Client: The target is a bacterial HicB-like antitoxin domain-containing protein.

Target sequence: MMVNKFMMNLPITINHYTVILEPADEGGYTVTVPALPGCSTEGETFEEAIAMARDAIEGYLESLIKHGEPIPVENGHLITTSLEIKLPQWEKTILQPV

Starting minibinder: MSEEKRERIRRFFRVRIQIARQYLSLARDAREDGDKSALKRLKRSFRRFLVSARNRLKRLLEQLGVEFSFSDEDESREFLRLVREIKRLL

Predicted starting complex, target first:
Amino acid sequence: MMVNKFMMNLPITINHYTVILEPADEGGYTVTVPALPGCSTEGETFEEAIAMARDAIEGYLESLIKHGEPIPVENGHLITTSLEIKLPQWEKTILQPV
Amino acid sequence: MSEEKRERIRRFFRVRIQIARQYLSLARDAREDGDKSALKRLKRSFRRFLVSARNRLKRLLEQLGVEFSFSDEDESREFLRLVREIKRLL
């Protein structure tokens, strides 16, 4: 973990951020961070993607601090789920692109 | 190359453009601050990103069975432009 000069003069605060890893068809993972809009990265393996995500989050937060912007906080109560959606099959011909 | 395959390639680059823009923003901030430690971290992270992007592009092109030039699509040209600017700052 890299600590900039400003952070070396403050108590250490631990924030938790959910990361979402999406496997790609061609291999590897794309990472997004729901609490940090625009914070994304990728890696070839799960472990690399996590390391890249840590770097990206740290850079993102350092930028917010530099610009005096509030640091988003996850309250620790994020819930993920999935919904089954049934789509009518009769629409497929009309929706085909040229 | 079919339009379906071209769109898949465009989508590949649109995702990487988003990531590259984040690197560009951070690099500009680090330069403005004279923050050499941040520049060093960003350079290392960006290099790993480029290796991953290159390897994934190679695998994608193999799966699609096509040859590709970065001049073929607006998105790939924009990605290269961003890469060049980021490298100039780091």

Consultant: All the structures and binding effects here are computed, not measured in a laboratory.

Client: With Asp29→Asn in the binder, is binding tightened or loosened?

Consultant: Loosened, by the prediction. Asp29, on the binder's first helix, hydrogen-bonds to target Ser63 and rests against target His67, while the mutant has no reliable placement. Asparagine is similar in size, so the charge probably matters. The starting design remains our template, the best so far.

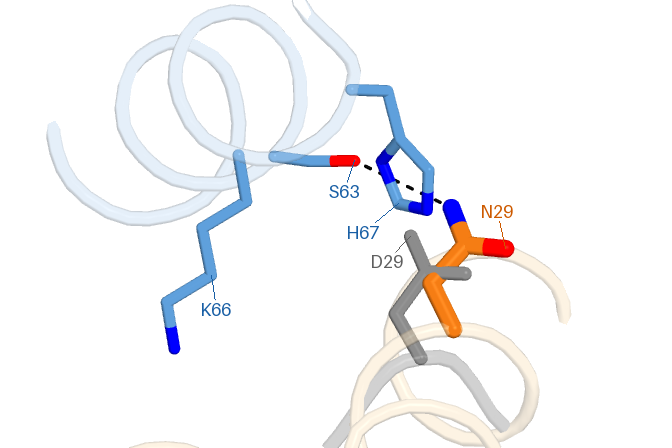
Asp29→Asn, with the old side chain gray, the new one orange, and target Ser63, Lys66 and His67 blue. The close-ups each come from a single predicted structure, whose polar contacts are dashed; the discussion ignores those that don't recur across predictions.

Client: How does Arg59→Glu compare with the template in affinity?

Consultant: It is predicted to fall far short. Arg59, on the second helix, hydrogen-bonds to the backbone of target Glu26 and forms a salt bridge with target Glu44. The mutant's docking is uncertain, plausibly because those acidic loops repel glutamate.

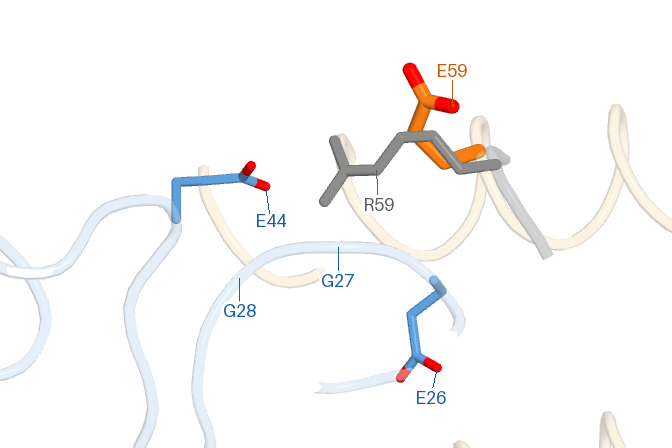
Arg59→Glu beside target Glu26 and Glu44.

Client: Would Arg48→Asn hurt how the binder sticks?

Consultant: Yes, it's predicted to hurt. Arg48 reaches from the second helix to lie against target Met52. No clear binding mode emerges with asparagine, which may be too short to cover that methionine.

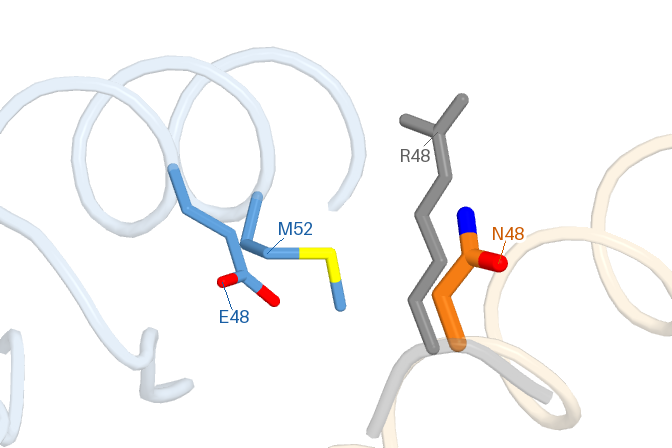
Arg48→Asn with target Glu48 and Met52.

Client: Judge Arg56→Val: does binding drop?

Consultant: Yes, predicted binding drops sharply. From the second helix, Arg56 pairs with the target's Glu26 and Glu42 and hydrogen-bonds to its backbone at Gly27 and Tyr29. A valine side chain can do neither, which likely explains why this mutant cannot be placed reliably.

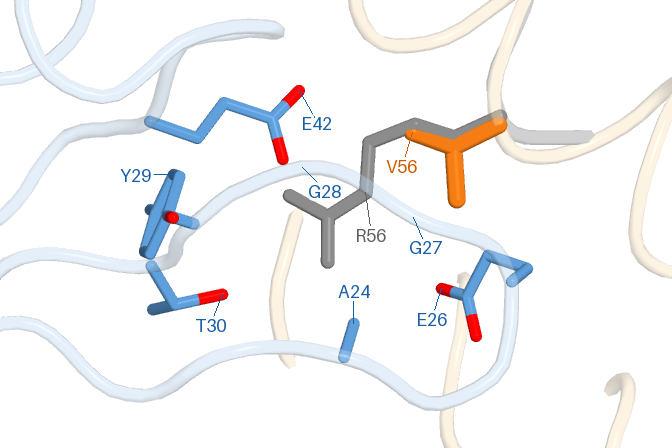
Arg56→Val laid onto the template's pose, near target Glu26, Gly27, Tyr29 and Glu42.

Client: Does Arg41→Phe give the target a stronger partner?

Consultant: No, a much weaker one is expected. Arg41, on the second helix, forms a salt bridge with target Glu62. The mutant complex is poorly defined, presumably because a neutral ring cannot replace that pairing.

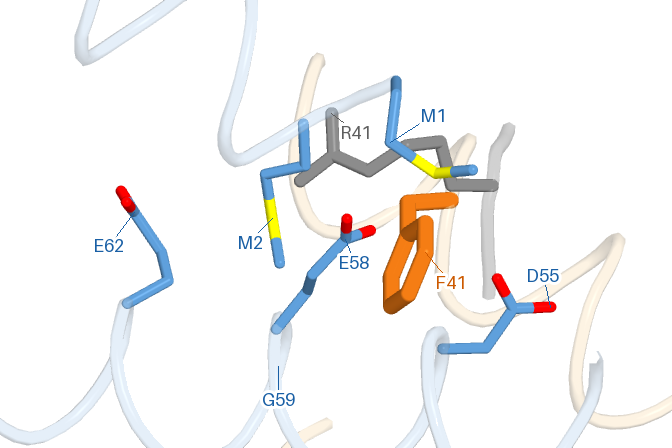
Arg41→Phe with target Asp55, Glu58 and Glu62.

Client: Does Ile19→Gly tighten or loosen binding?

Consultant: It loosens it greatly in the model. Ile19, on the first helix, sits against the target strand at Ser40, Thr41 and Glu42. Glycine yields no dependable arrangement; it removes the packing side chain and may also destabilize the helix.

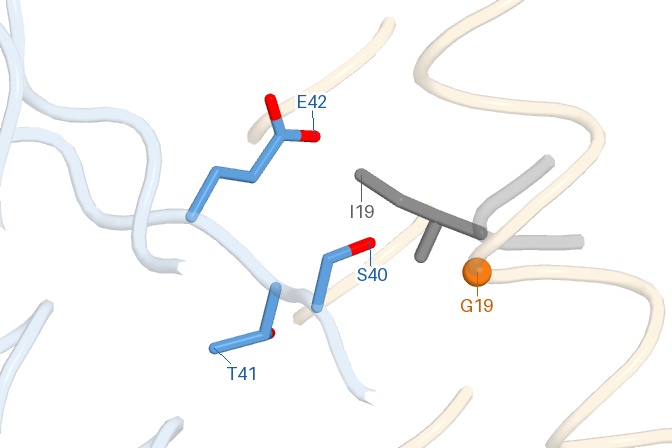
Ile19→Gly opposite target Ser40, Thr41 and Glu42.

Client: Where does Arg16→Asn stand against the template?

Consultant: Far below it in predicted affinity. Arg16, on the first helix, makes a salt bridge with target Glu42. Short, neutral asparagine probably cannot hold that acid, and the mutant's position is unresolved.

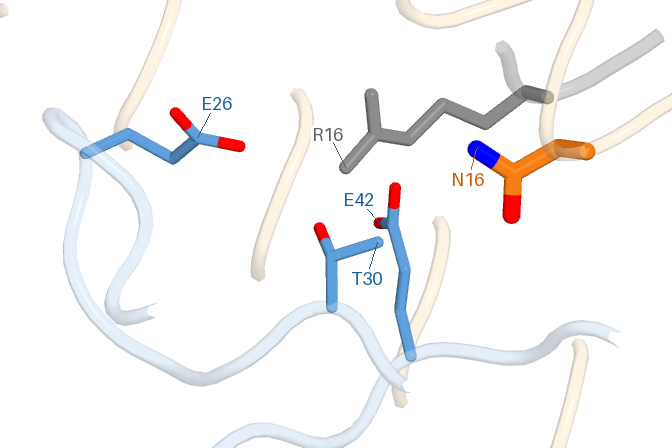
Arg16→Asn with target Glu26, Thr30 and Glu42.

Client: Would Arg48→Lys hurt binding?

Consultant: No, the model suggests no real effect. Lysine lies against target Met52 as arginine does. Given the asparagine result, a long, positive side chain seems to suit this position, though length and charge aren't separated. The template keeps arginine.

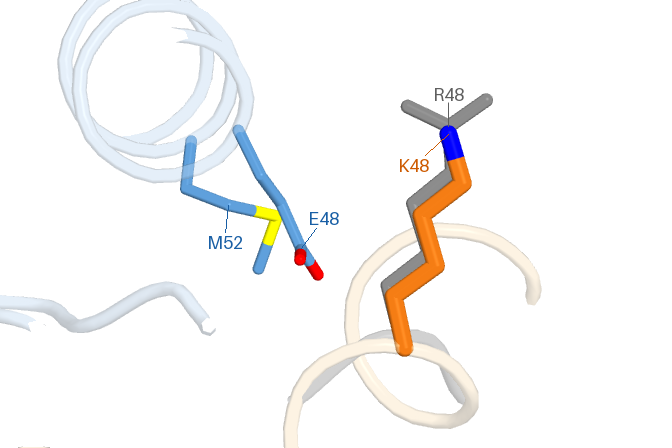
Arg48→Lys with target Glu48 and Met52.

Client: Judge Leu26→Ala: does binding drop?

Consultant: Yes, it is expected to drop. Leu26, on the first helix, covers Gly59 in a target helix. Glycine leaves room that alanine is probably too small to fill, and the mutant has no convincing fit.

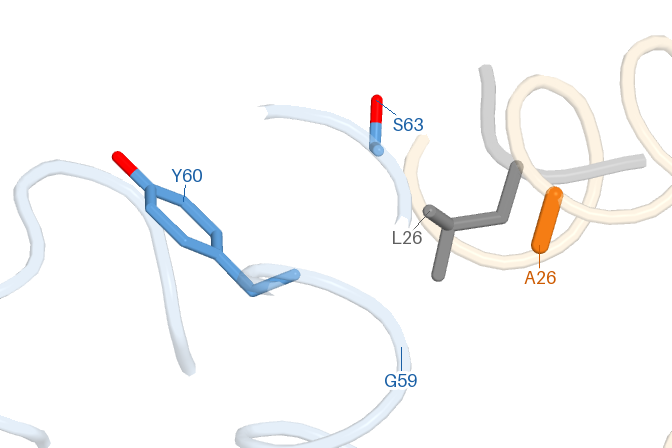
Leu26→Ala facing target Gly59, Tyr60 and Ser63.

Client: Does Ala38→Ser make a stronger partner?

Consultant: No, an equivalent one, as modelled. Ala38, on the second helix, has no consistent target contact, and serine only grazes target Glu62. The substitution isn't kept.

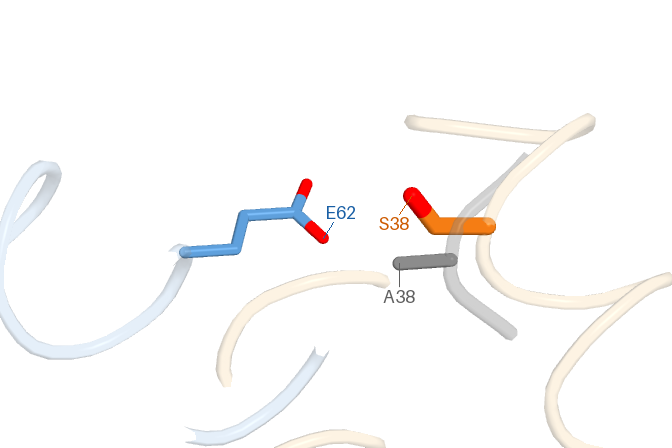
Ala38→Ser near target Glu62.

Client: With Ser45→His, is binding tightened or loosened?

Consultant: Greatly loosened, the prediction says. Ser45, on the second helix, just brushes target Met52 and Asp55. With histidine the docking becomes doubtful, perhaps because its ring is too bulky for the gap.

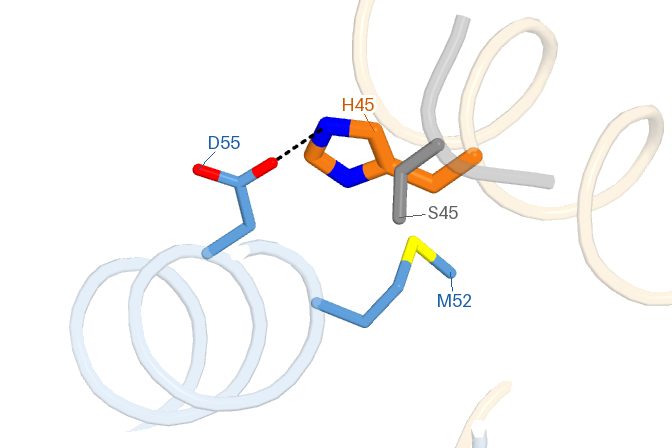
Ser45→His beside target Met52 and Asp55.

Client: How does Asp33→Lys compare with the template?

Consultant: Its computed affinity falls far short. Asp33, on the first helix, forms a salt bridge with target Lys66. The reversal would bring positive charges together, a likely reason no trustworthy complex emerges.

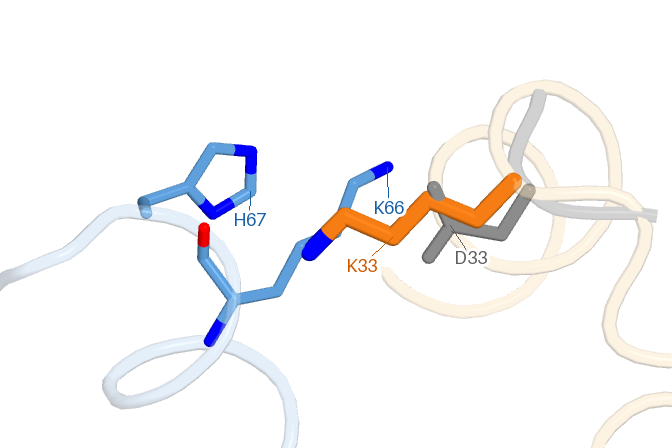
Asp33→Lys laid onto the template's pose, beside target Lys66 and His67.

Client: Would Val15→Glu hurt how the binder sticks?

Consultant: No, it's actually predicted to help. Val15, on the first helix, lightly touches target Thr30, while glutamate has no stable target contact, so the contacts don't explain the gain. This mutant becomes the template.

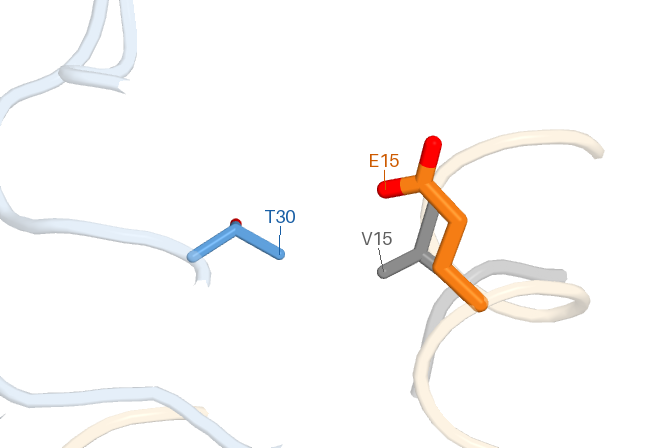
Val15→Glu near target Thr30.

Client: Judge Ser52→Ala: does binding drop?

Consultant: Yes, in the model it drops. Ser52, on the second helix, rests against target Glu42, and alanine touches both target Glu42 and Glu44. Packing doesn't explain the loss, though these acidic neighbors may prefer a hydroxyl. Serine stays.

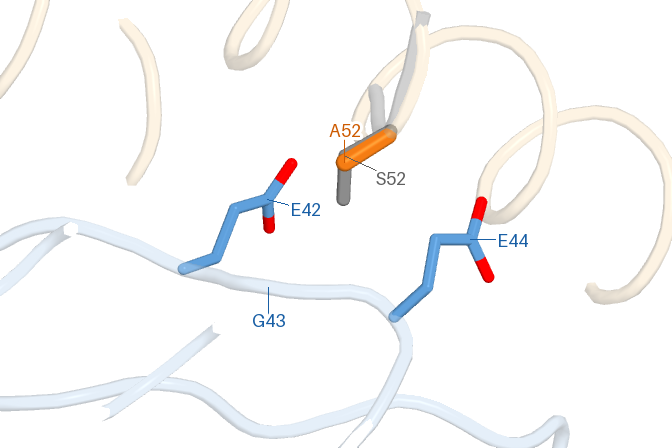
Ser52→Ala with target Glu42, Gly43 and Glu44.

Client: Does Gln22→Phe give the target a stronger partner?

Consultant: Yes, a much stronger one is predicted. Gln22, on the first helix, only skims target Gly38, Cys39 and Ser40. Phenylalanine nestles against target Cys39, Ala56 and Tyr60, apparently filling a hydrophobic patch. Elsewhere, binder Arg16 gains a hydrogen bond to target Thr30, and binder Tyr23 both hydrogen-bonds to and leans on target Thr41, while binder Asp33 loses its packing against target Lys66. Phe22 joins Glu15 in the template.

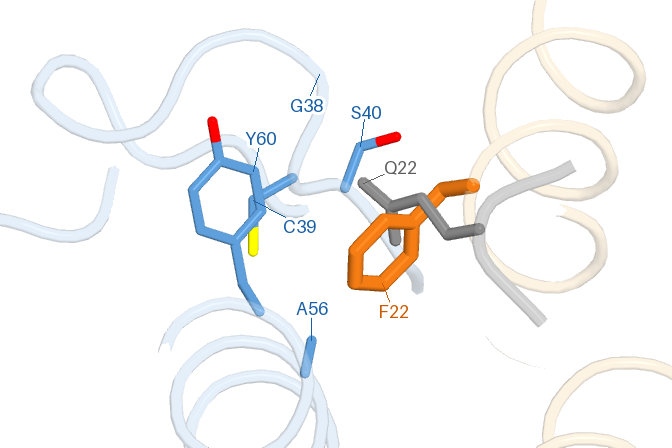
Gln22→Phe with target Cys39, Ala56 and Tyr60.

Client: Does Phe70→Met tighten or loosen binding?

Consultant: Seemingly neither, as computed. Neither side chain at this binder loop position keeps contact with the target. Binder Tyr23 loses its packing against target Thr41 at no evident cost. The template retains Phe70.

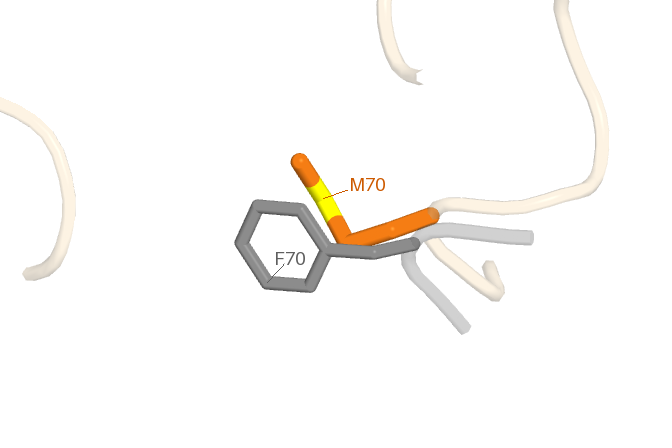
Phe70→Met, with no target residue close enough to draw.

Client: How does Arg16→Lys compare in affinity?

Consultant: It is predicted to outperform the template. Lysine keeps the salt bridge to target Glu42 and adds packing there, but gives up the hydrogen bond to target Thr30. Binder Glu15 now touches and hydrogen-bonds to that threonine, despite lying near the like charge of target Glu42. This rearrangement may explain the gain, and Lys16 is carried forward.

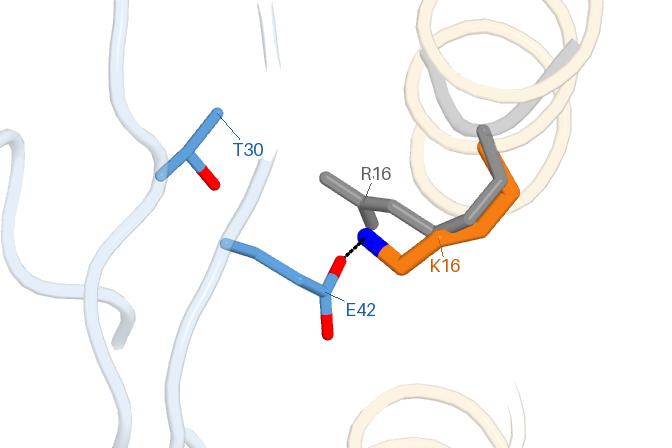
Arg16→Lys with target Thr30 and Glu42.

Client: Would Lys16→Met hurt binding?

Consultant: Yes, it's expected to hurt badly. Methionine has similar length but cannot form lysine's salt bridge with target Glu42, and its placement is uncertain. Together with the asparagine result, this suggests position 16 needs positive charge.

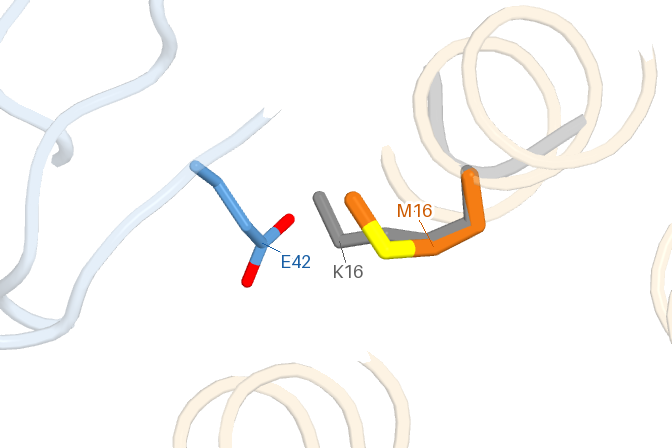
Lys16→Met laid onto the template's pose, beside target Glu42.

Client: Judge Val51→Glu: does binding drop?

Consultant: No, predicted binding holds steady. At this second-helix position, either side chain merely grazes target Glu44. Binder Glu15 also comes near target Glu22, a like charge, without apparent penalty. The template is unchanged.

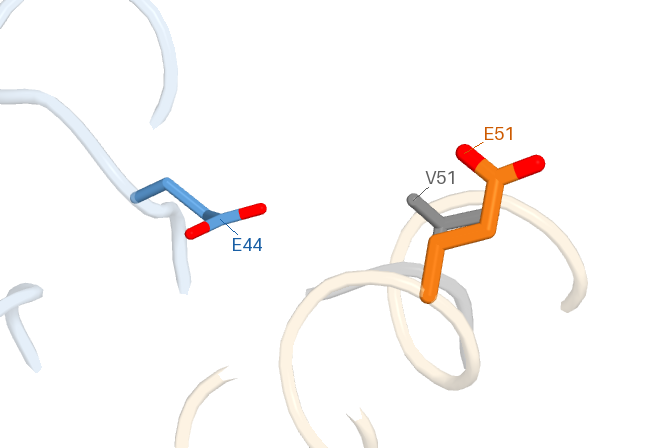
Val51→Glu near target Glu44.

Client: Which design is best overall?

Consultant: Val15→Glu/Arg16→Lys/Gln22→Phe, which has a confidently modelled interface and is predicted to bind far better than the start.

Its sequence: MSEEKRERIRRFFREKIQIARFYLSLARDAREDGDKSALKRLKRSFRRFLVSARNRLKRLLEQLGVEFSFSDEDESREFLRLVREIKRLL

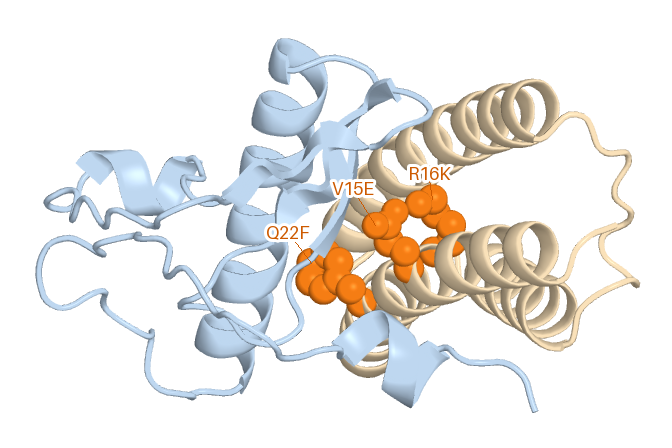
The final complex, with the target pale blue, the binder pale orange, and Val15→Glu/Arg16→Lys/Gln22→Phe as orange spheres.

Client: What does this target want from a binder?

Consultant: The predictions favor positive side chains facing its acids: binder Lys16 at target Glu42, Arg41 at target Glu62, Arg56 at target Glu26 and Glu42, and Arg59 at target Glu44. Binder position 48 accepts arginine or lysine over target Met52. Around target Ser63, Lys66 and His67 the preference reverses, favoring binder Asp29 and Asp33.

They also favor hydrophobic packing from the first helix: Ile19 on the target strand, Leu26 over target Gly59, and Phe22 against target Cys39, Ala56 and Tyr60. Glutamate is preferred to valine at binder position 15, and serine to alanine at 52.

Avoid neutralizing or reversing the paired charges, shrinking binder Ile19 or Leu26, or crowding binder Ser45's position with something as large as histidine. The substitutions tried at binder positions 38, 51 and 70 make little predicted difference.